User: Here are the two chains. The target is the N-terminal domain of a bacterial TrmB-type transcription regulator.
Target sequence: MLKESLLQLGLDDKEASIYLASLELGPCAIQDIAKKSGIKRSTIYGIISDLKTRNLFTETVKGKKRLFIAASPETLGSLIERQRTLLEKILPELRGISNAELGKPKIRFYETLEEVRSVYSSTIEGTHKEILSIASYESGSLFLGREWIVNYIRKRVEKGIANRAIISNALSSSEITSSDATSLRQTKLLPSGKHFVTDIEIYGDKILIVSFEKEHWAVVIESQTISAMMKMVFSIMWDGLPDAN
The binder is a nanobody, a single antibody domain, and this is the starting design.
Starting binder sequence: QVQLQESGGGLVQAGGSLKLSCTASGLTSNTLELGWFRQIARKKREFVASIYWKNGITNYLDSVKGRFIISRDDAKNTLYLQMNSLKPEDTAVYYCAAFVREDDGGYGESKTYWGQGTQVTVSS

A model of the two together, with the target as the first chain:
């Protein structure tokens, strides 16, 4: 119980036994610790020497006797604080190793309706404040369901995440744009006679690509550089299109 | 070649009902959306209602929700607009429209086909 907890805090089996024994005894001779802990005196002397270098034991002299004193339990808090400080010092180097692996794009595939819905829900998680969309609302309504999309939009607005959308110029597109003000959204229409049956969502360092009709697949690409390029492509398209309103 | 022909317009008193029909020919599996627009003289055509062809999801202008019902009969290739609780401000020429894909993939050309319109007049 206490011994097992001390092992988890970084003491070995004998160190924990000696510390507990000495703590209970108070200032005492090595033979007293040996009797209480069941550990041989020759072994205790070496272990106490190590514990002294870690500030977990001290010794004093009273008359001709050498007395050994376990550090107060509060001193264990200082040991943990030193470990935390050490971690802080090495953490930038550890992150540098991890960032080398994160330089590779992460690509994930999704196939079922529920998987694709879950991916769309993930687009409103995180710290980004805007989602850029190239969308087909009629195709999205076919695959995701209208009620589901309405609820998704409501949740995005509740989280304060803005949307700029370039959409197909379908029959209902003008009615969709009429809700821009209440949906934290700005919408522009593709030129008349053009359409997509796919969806592209750009958010944070990620791109979601969905094919709604023939392939029924979604792909998420996580890459800072690819996302930045797609944001630039979106911006060029956006600036080249007239306002819907 | 998609061709659309409206019928069922006419004069009706405020609070009354009217049912418009649009007979379509040349519709294919590439039809994406069918709908109704209306136009008051010298103004832009205004969206009224539409239906996505494949799944039947309907869209309505807010001012007609609950009063107008769009429906279709696939066997007759006919689109309907049931208009209830009509108001004088519903007076317009009503047009049937079809939004059709003209490509074989997920990207390409599309076209909107229009009927010739039918007059609806709502008297106070």
Where does it sit on the target, and what holds it there?

Reply: Numbering runs sequentially along each chain as shown. All of this is computation: the structures are models, and the outcomes are predicted changes in binding that nobody has measured.

The target's site combines helix residues, among them Glu138, Ser141, Leu142, Arg146, Ser172 and Glu175, with loop residues such as Asn169, Leu171, Lys194, His195 and Glu213. It is a mixed surface, with greasy Leu171 and Leu142 set among charged and polar groups. In the binder, Glu33 in CDR1 hydrogen-bonds around the target's Leu171 and Ser172, while framework Phe37 and Phe47 rest against Leu171. CDR2 lies over Ser141, Leu142 and Arg146. CDR3 runs along the 193–197 loop, partly through backbone hydrogen bonds, and its Arg101 forms a salt bridge with Glu213.

User: Start in CDR3 with Gly108Ser. Does this substitution reduce the binder's predicted affinity for the target?

Reply: No, it is predicted to leave it about as it is, so the running best remains the starting design. Gly108 pairs backbone to backbone with the target's His195, and Ser108 keeps that pairing. A few packing contacts elsewhere drop out, including Tyr107 on Phe196. The likely reason for the flat result is that the added side chain is small and the main interaction here belongs to the backbone.

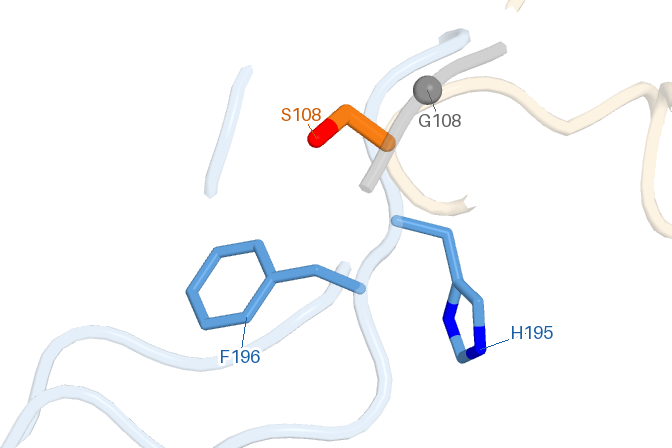
Close-up of Gly108Ser with the target's His195 and Phe196; the old side chain is gray, the new one orange and the target's residues blue. The close-ups each come from a single predicted structure, whose polar contacts are dashed; a bond that most other predictions lack is treated as absent in the text.

User: Next door, the substitution is Tyr107Arg. Is predicted binding gained or reduced?

Reply: Neither; it is essentially unchanged in the prediction, and the running best stays put. Tyr107 lies against the target's Phe196, whereas Arg107 has no lasting contact with the target. An aromatic ring is exchanged for a long charged chain at no visible cost, which suggests that the Phe196 contact contributes little.

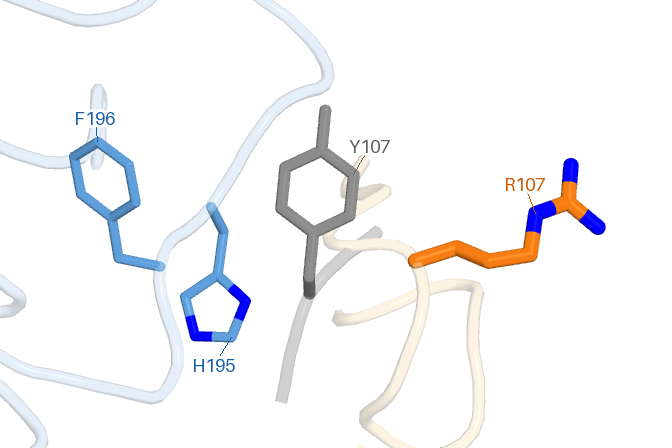
Close-up of Tyr107Arg with the target's His195 and Phe196.

User: Now Phe99Tyr, also in CDR3. What is the predicted verdict?

Reply: Beneficial: this mutant is predicted to bind better, and Tyr99 is carried forward. Phe99 packs against the target's Ala170 and Leu171. Tyr99 keeps both contacts, reaches Asn169 and His195 as well, and hydrogen-bonds to His195. Lys54 loses its contact with Leu142 in the same model. A plausible reading is that tyrosine retains the aromatic ring this greasy patch accepts, while its hydroxyl gives polar His195 a partner.

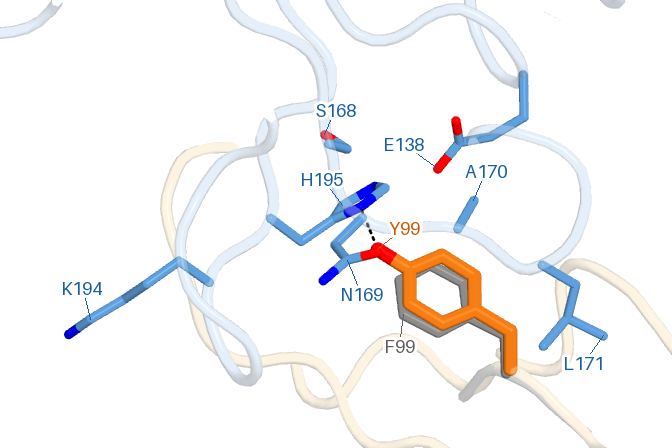
Close-up of Phe99Tyr with the target's Glu138, Ser168, Asn169, Ala170, Leu171, Lys194 and His195.

User: With Tyr99 in place, move to CDR2 and try Thr58His. Does it reduce predicted affinity?

Reply: No, the prediction is level with the running best, which is kept. The backbone of Thr58 hydrogen-bonds to the target's Arg146; in the mutant that bond is gone and His58 hardly meets Arg146 at all. The contacts alone don't explain why this costs nothing, though the lost bond may simply carry little weight.

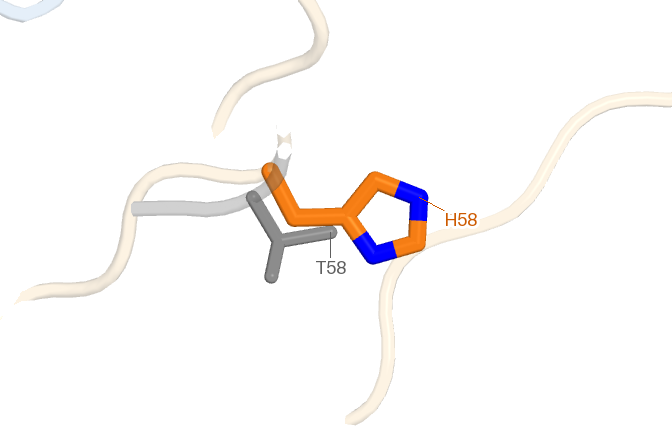
Close-up of Thr58His, where no target residue is close enough to be drawn.

User: Back in CDR3, take Lys111Gln. Is predicted binding gained or reduced?

Reply: Neither; it's predicted to be unchanged, and Lys111 stays. Neither Lys111 nor Gln111 has a steady contact with the target, so removing the positive charge probably matters little. Some contacts do appear elsewhere, such as Lys54 against Leu142 and a backbone pairing between Gly106 and Val197, but they bring no predicted gain.

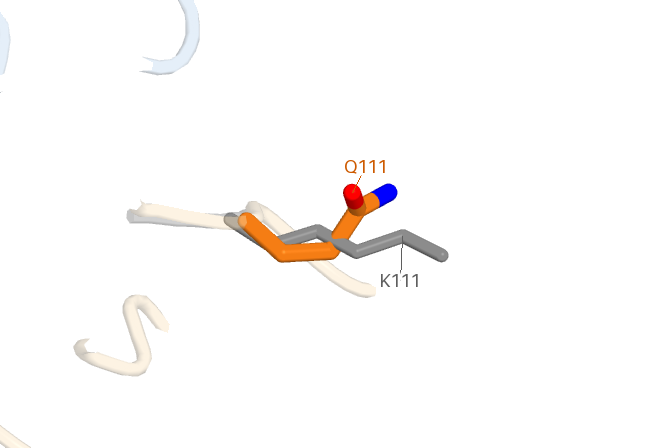
Close-up of Lys111Gln, where no target residue is close enough to be drawn.

User: One residue earlier is Ser110Asp. Verdict, as predicted?

Reply: Detrimental: the mutant is predicted to bind worse, so Ser110 is kept. Ser110 pairs with the target's Gly193 through its backbone, and its side chain hydrogen-bonds to the backbone of Lys194. Asp110 keeps the Gly193 pairing but exchanges the Lys194 bond for one to His195. Meanwhile, Tyr99 loses both its hydrogen bond to His195 and its packing there. The larger, charged side chain may be competing with Tyr99 for the same histidine.

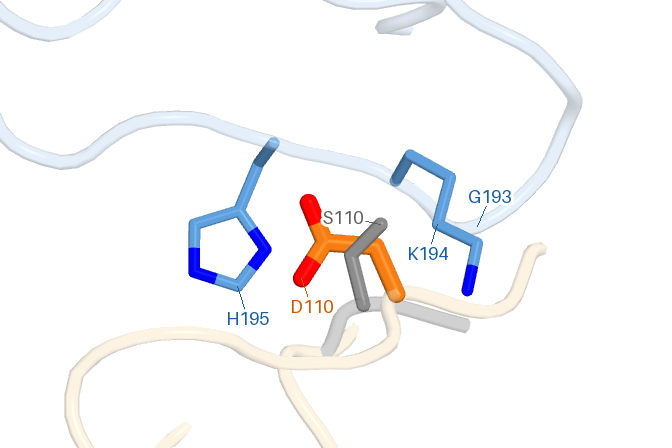
Close-up of Ser110Asp with the target's Gly193, Lys194 and His195.

User: The next mutant carries two substitutions together, Ile57Asp in CDR2 and Glu102Leu in CDR3. Does the pair reduce predicted affinity?

Reply: No, it raises it: the double mutant is predicted to bind better, and both substitutions are carried forward. Ile57 packs against the target's Arg146. Asp57 stays against Arg146 and adds a hydrogen bond to Ser141. Position 102 has no steady target contact before or after. A negatively charged side chain beside a positively charged arginine is a sensible match, but the two changes were never tested apart, so the gain can't be assigned to either one.

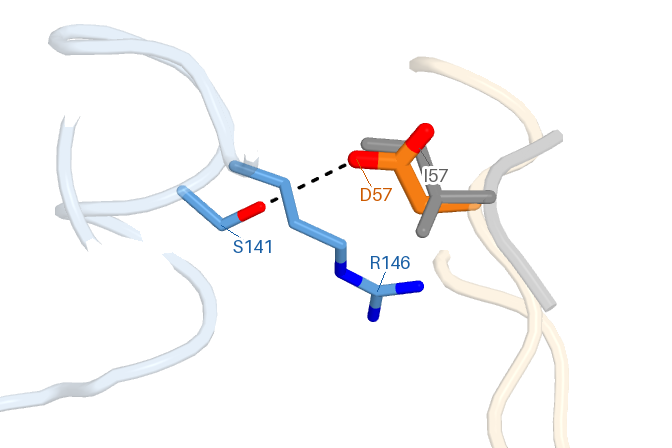
Close-up of Ile57Asp with the target's Ser141 and Arg146.

User: On that new background, consider Leu34Phe in CDR1. Is predicted binding gained or reduced?

Reply: Neither; the prediction shows no real change, and Leu34 remains. Both Leu34 and Phe34 only graze the target's Leu171. Tyr99 loses its packing on His195 but keeps its hydrogen bond to it. One greasy side chain replaces another at the edge of the contact, which probably explains the small effect.

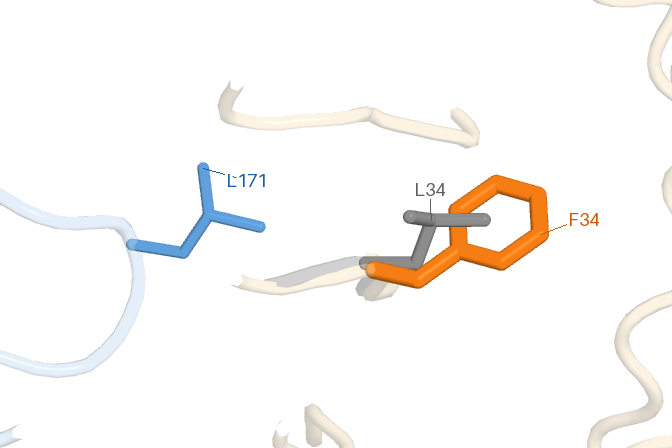
Close-up of Leu34Phe with the target's Leu171.

User: Another pair: Asn59Tyr in CDR2 with Tyr99Phe, which puts the original phenylalanine back in CDR3. What is the predicted verdict?

Reply: Detrimental: the pair is predicted to bind worse, and neither substitution is kept. Asn59 hydrogen-bonds to the target's Arg146 and packs on Ser172; Tyr59 packs on both and hydrogen-bonds to Ser141 instead. Phe99 gives up the hydrogen bond and packing to His195. Losing that polar link fits the earlier gain from Phe99Tyr, but how much of the drop comes from Tyr59 remains unknown.

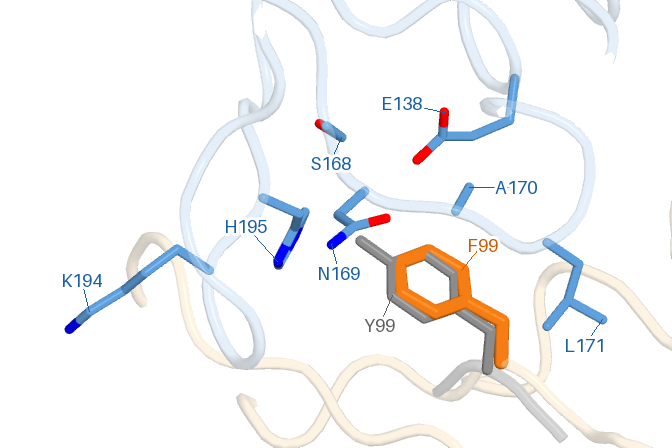
Close-up of Tyr99Phe with the target's Glu138, Ser168, Asn169, Ala170, Leu171, Lys194 and His195.

User: Then Glu33Gln in CDR1, which is nearly the same size. Does it reduce predicted affinity?

Reply: Yes, and by a large margin: the mutant is predicted to bind far worse, so Glu33 stays. The side chain of Glu33 hydrogen-bonds to the backbone of the target's Leu171 and Ser172, and also to the Ser172 side chain. Gln33 keeps most of this but loses the bond to the Ser172 backbone. Lys54 and Asp57 also lose packing contacts. Since the size barely changes, the missing negative charge is the likeliest cause, presumably because it makes for stronger hydrogen bonds.

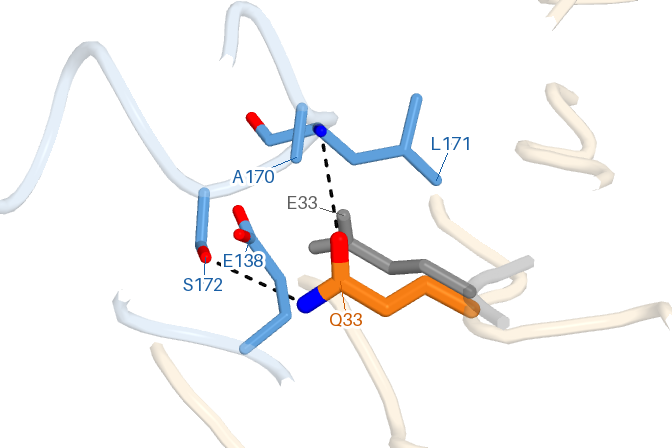
Close-up of Glu33Gln with the target's Glu138, Ala170, Leu171 and Ser172.

User: Return to position 110, this time with Ser110Gly. Is predicted binding gained or reduced?

Reply: Reduced: this mutant is predicted to be worse than the running best, and serine is kept again. Gly110 preserves the backbone pairing with the target's Gly193 but has no side chain to bond to the backbone of Lys194. Asp110 lacked that bond too, so the small hydroxyl of serine appears to be what this spot rewards.

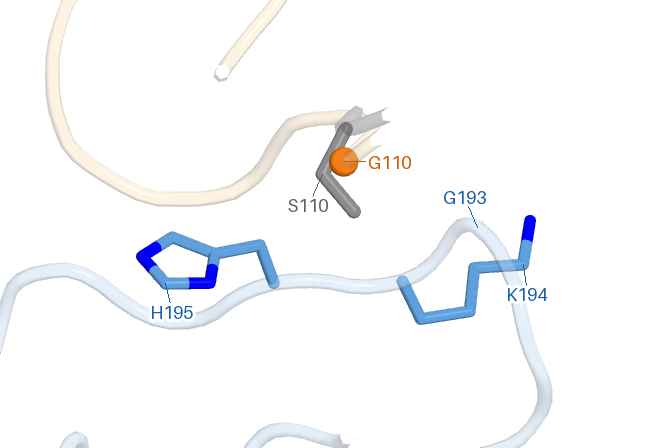
Close-up of Ser110Gly with the target's Gly193, Lys194 and His195.

User: What about Asn59Asp, on its own this time? Verdict in the prediction?

Reply: Detrimental: binding is predicted to be worse, and Asn59 stays. On paper the swap looks attractive, because Asp59 turns the hydrogen bond with the target's Arg146 into a salt bridge and still packs on Ser172. Yet Tyr99 loses its hydrogen bond and packing to His195, and Lys54 comes away from Leu142. The new charge pair seems not to repay those losses.

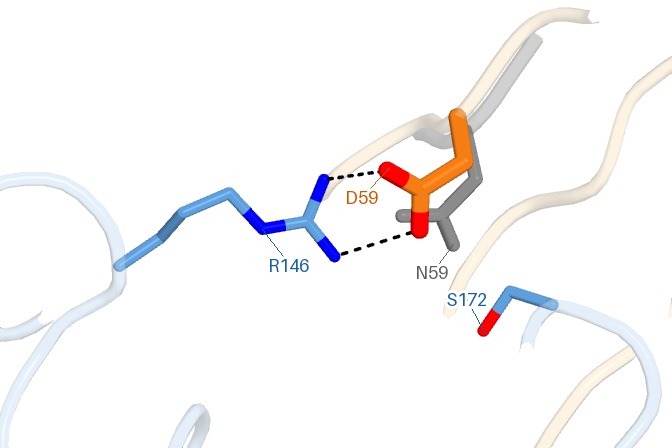
Close-up of Asn59Asp with the target's Arg146 and Ser172.

User: Also in CDR2 is Asn55Lys. Does it reduce predicted affinity?

Reply: Yes, it is predicted to reduce it, so Asn55 is retained. Asn55 packs on the target's Leu142. Lys55 does too, and adds a hydrogen bond to that residue's backbone, while Arg101 picks up a salt bridge with Glu138. Against this, Asp57 and the backbone of Thr58 both lose their contacts with Arg146. The longer, charged side chain may disturb its CDR2 neighbors more than its own new bond helps.

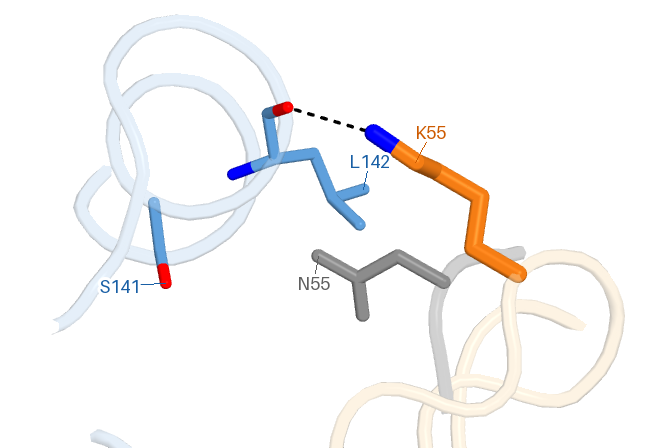
Close-up of Asn55Lys with the target's Ser141 and Leu142.

User: Now Arg101Leu in CDR3. Is predicted binding gained or reduced?

Reply: Gained: the mutant is predicted to bind better, and Leu101 is carried forward. Arg101 packs on the target's His195 and Val197 and forms a salt bridge with Glu213. Leu101 keeps only the packing on His195. The contact list gets shorter, so it doesn't explain the gain. One possibility is that a greasy side chain is cheaper to bury here than a charged one.

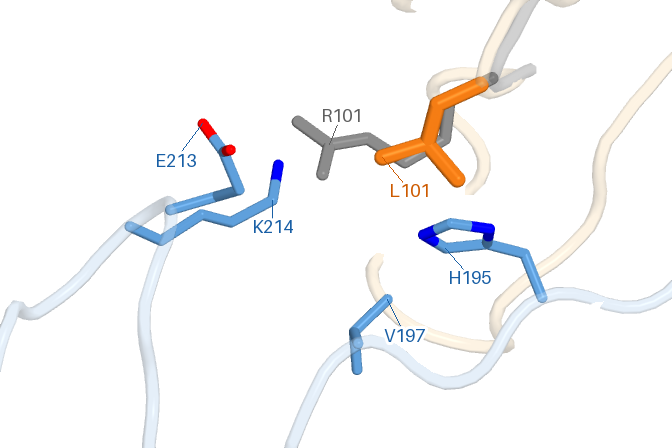
Close-up of Arg101Leu with the target's His195, Val197, Glu213 and Lys214.

User: Which design ends up best, and how does it compare with the start?

Reply: The last running best does, carrying Ile57Asp, Phe99Tyr, Arg101Leu and Glu102Leu. It is predicted to bind far better than the starting design, and its modelled interface is confident. In that model, Lys54 forms a salt bridge with the target's Glu213, the residue Arg101 used to engage.
Final binder sequence: QVQLQESGGGLVQAGGSLKLSCTASGLTSNTLELGWFRQIARKKREFVASIYWKNGDTNYLDSVKGRFIISRDDAKNTLYLQMNSLKPEDTAVYYCAAYVLLDDGGYGESKTYWGQGTQVTVSS

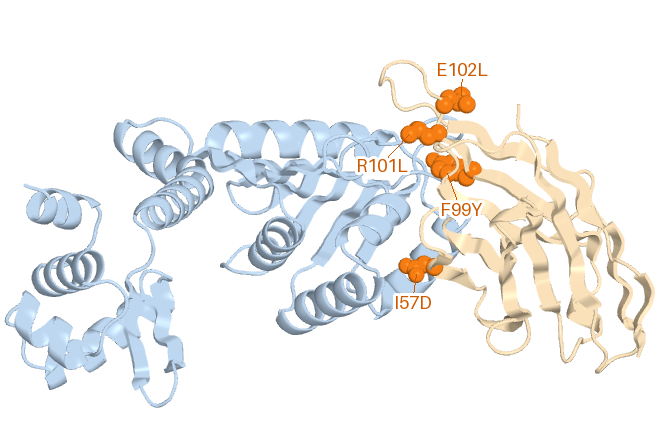
The whole final complex, with the target pale blue, the binder pale orange and the side chains that differ from the start shown as orange spheres.

User: So what does this target want from a binder?

Reply: The predictions favor an acid at position 33, where glutamate bonds around the target's Leu171 and Ser172; even the close mimic glutamine is costly. At 99 they favor an aromatic ring with a hydroxyl, so tyrosine, which covers Ala170 and Leu171 while bonding to His195. At 110 they favor serine, small but able to reach the backbone of Lys194: glycine does too little and aspartate is no substitute.

In CDR2, asparagine is favored at 55, beside Leu142, over lysine, and at 59, beside Arg146 and Ser172, over aspartate. Tyrosine at 59 is unresolved, since it was tried only alongside Tyr99Phe. Aspartate at 57 suits Arg146 and Ser141 on chemical grounds, but its benefit is known only together with Leu102. At 101, leucine against His195 is favored over arginine, despite the lost salt bridge.

Positions 34, 58, 107, 108 and 111 tolerated the single changes tried, so they look like poor places to seek large gains. The main thing to avoid is adding charge just to win one more bond. At 55, 59 and 110, the new side chain made a new polar contact and the prediction still worsened, with contacts lost at neighboring residues each time. A substitution here is best judged by what it does to the whole interface, especially the link between Tyr99 and His195.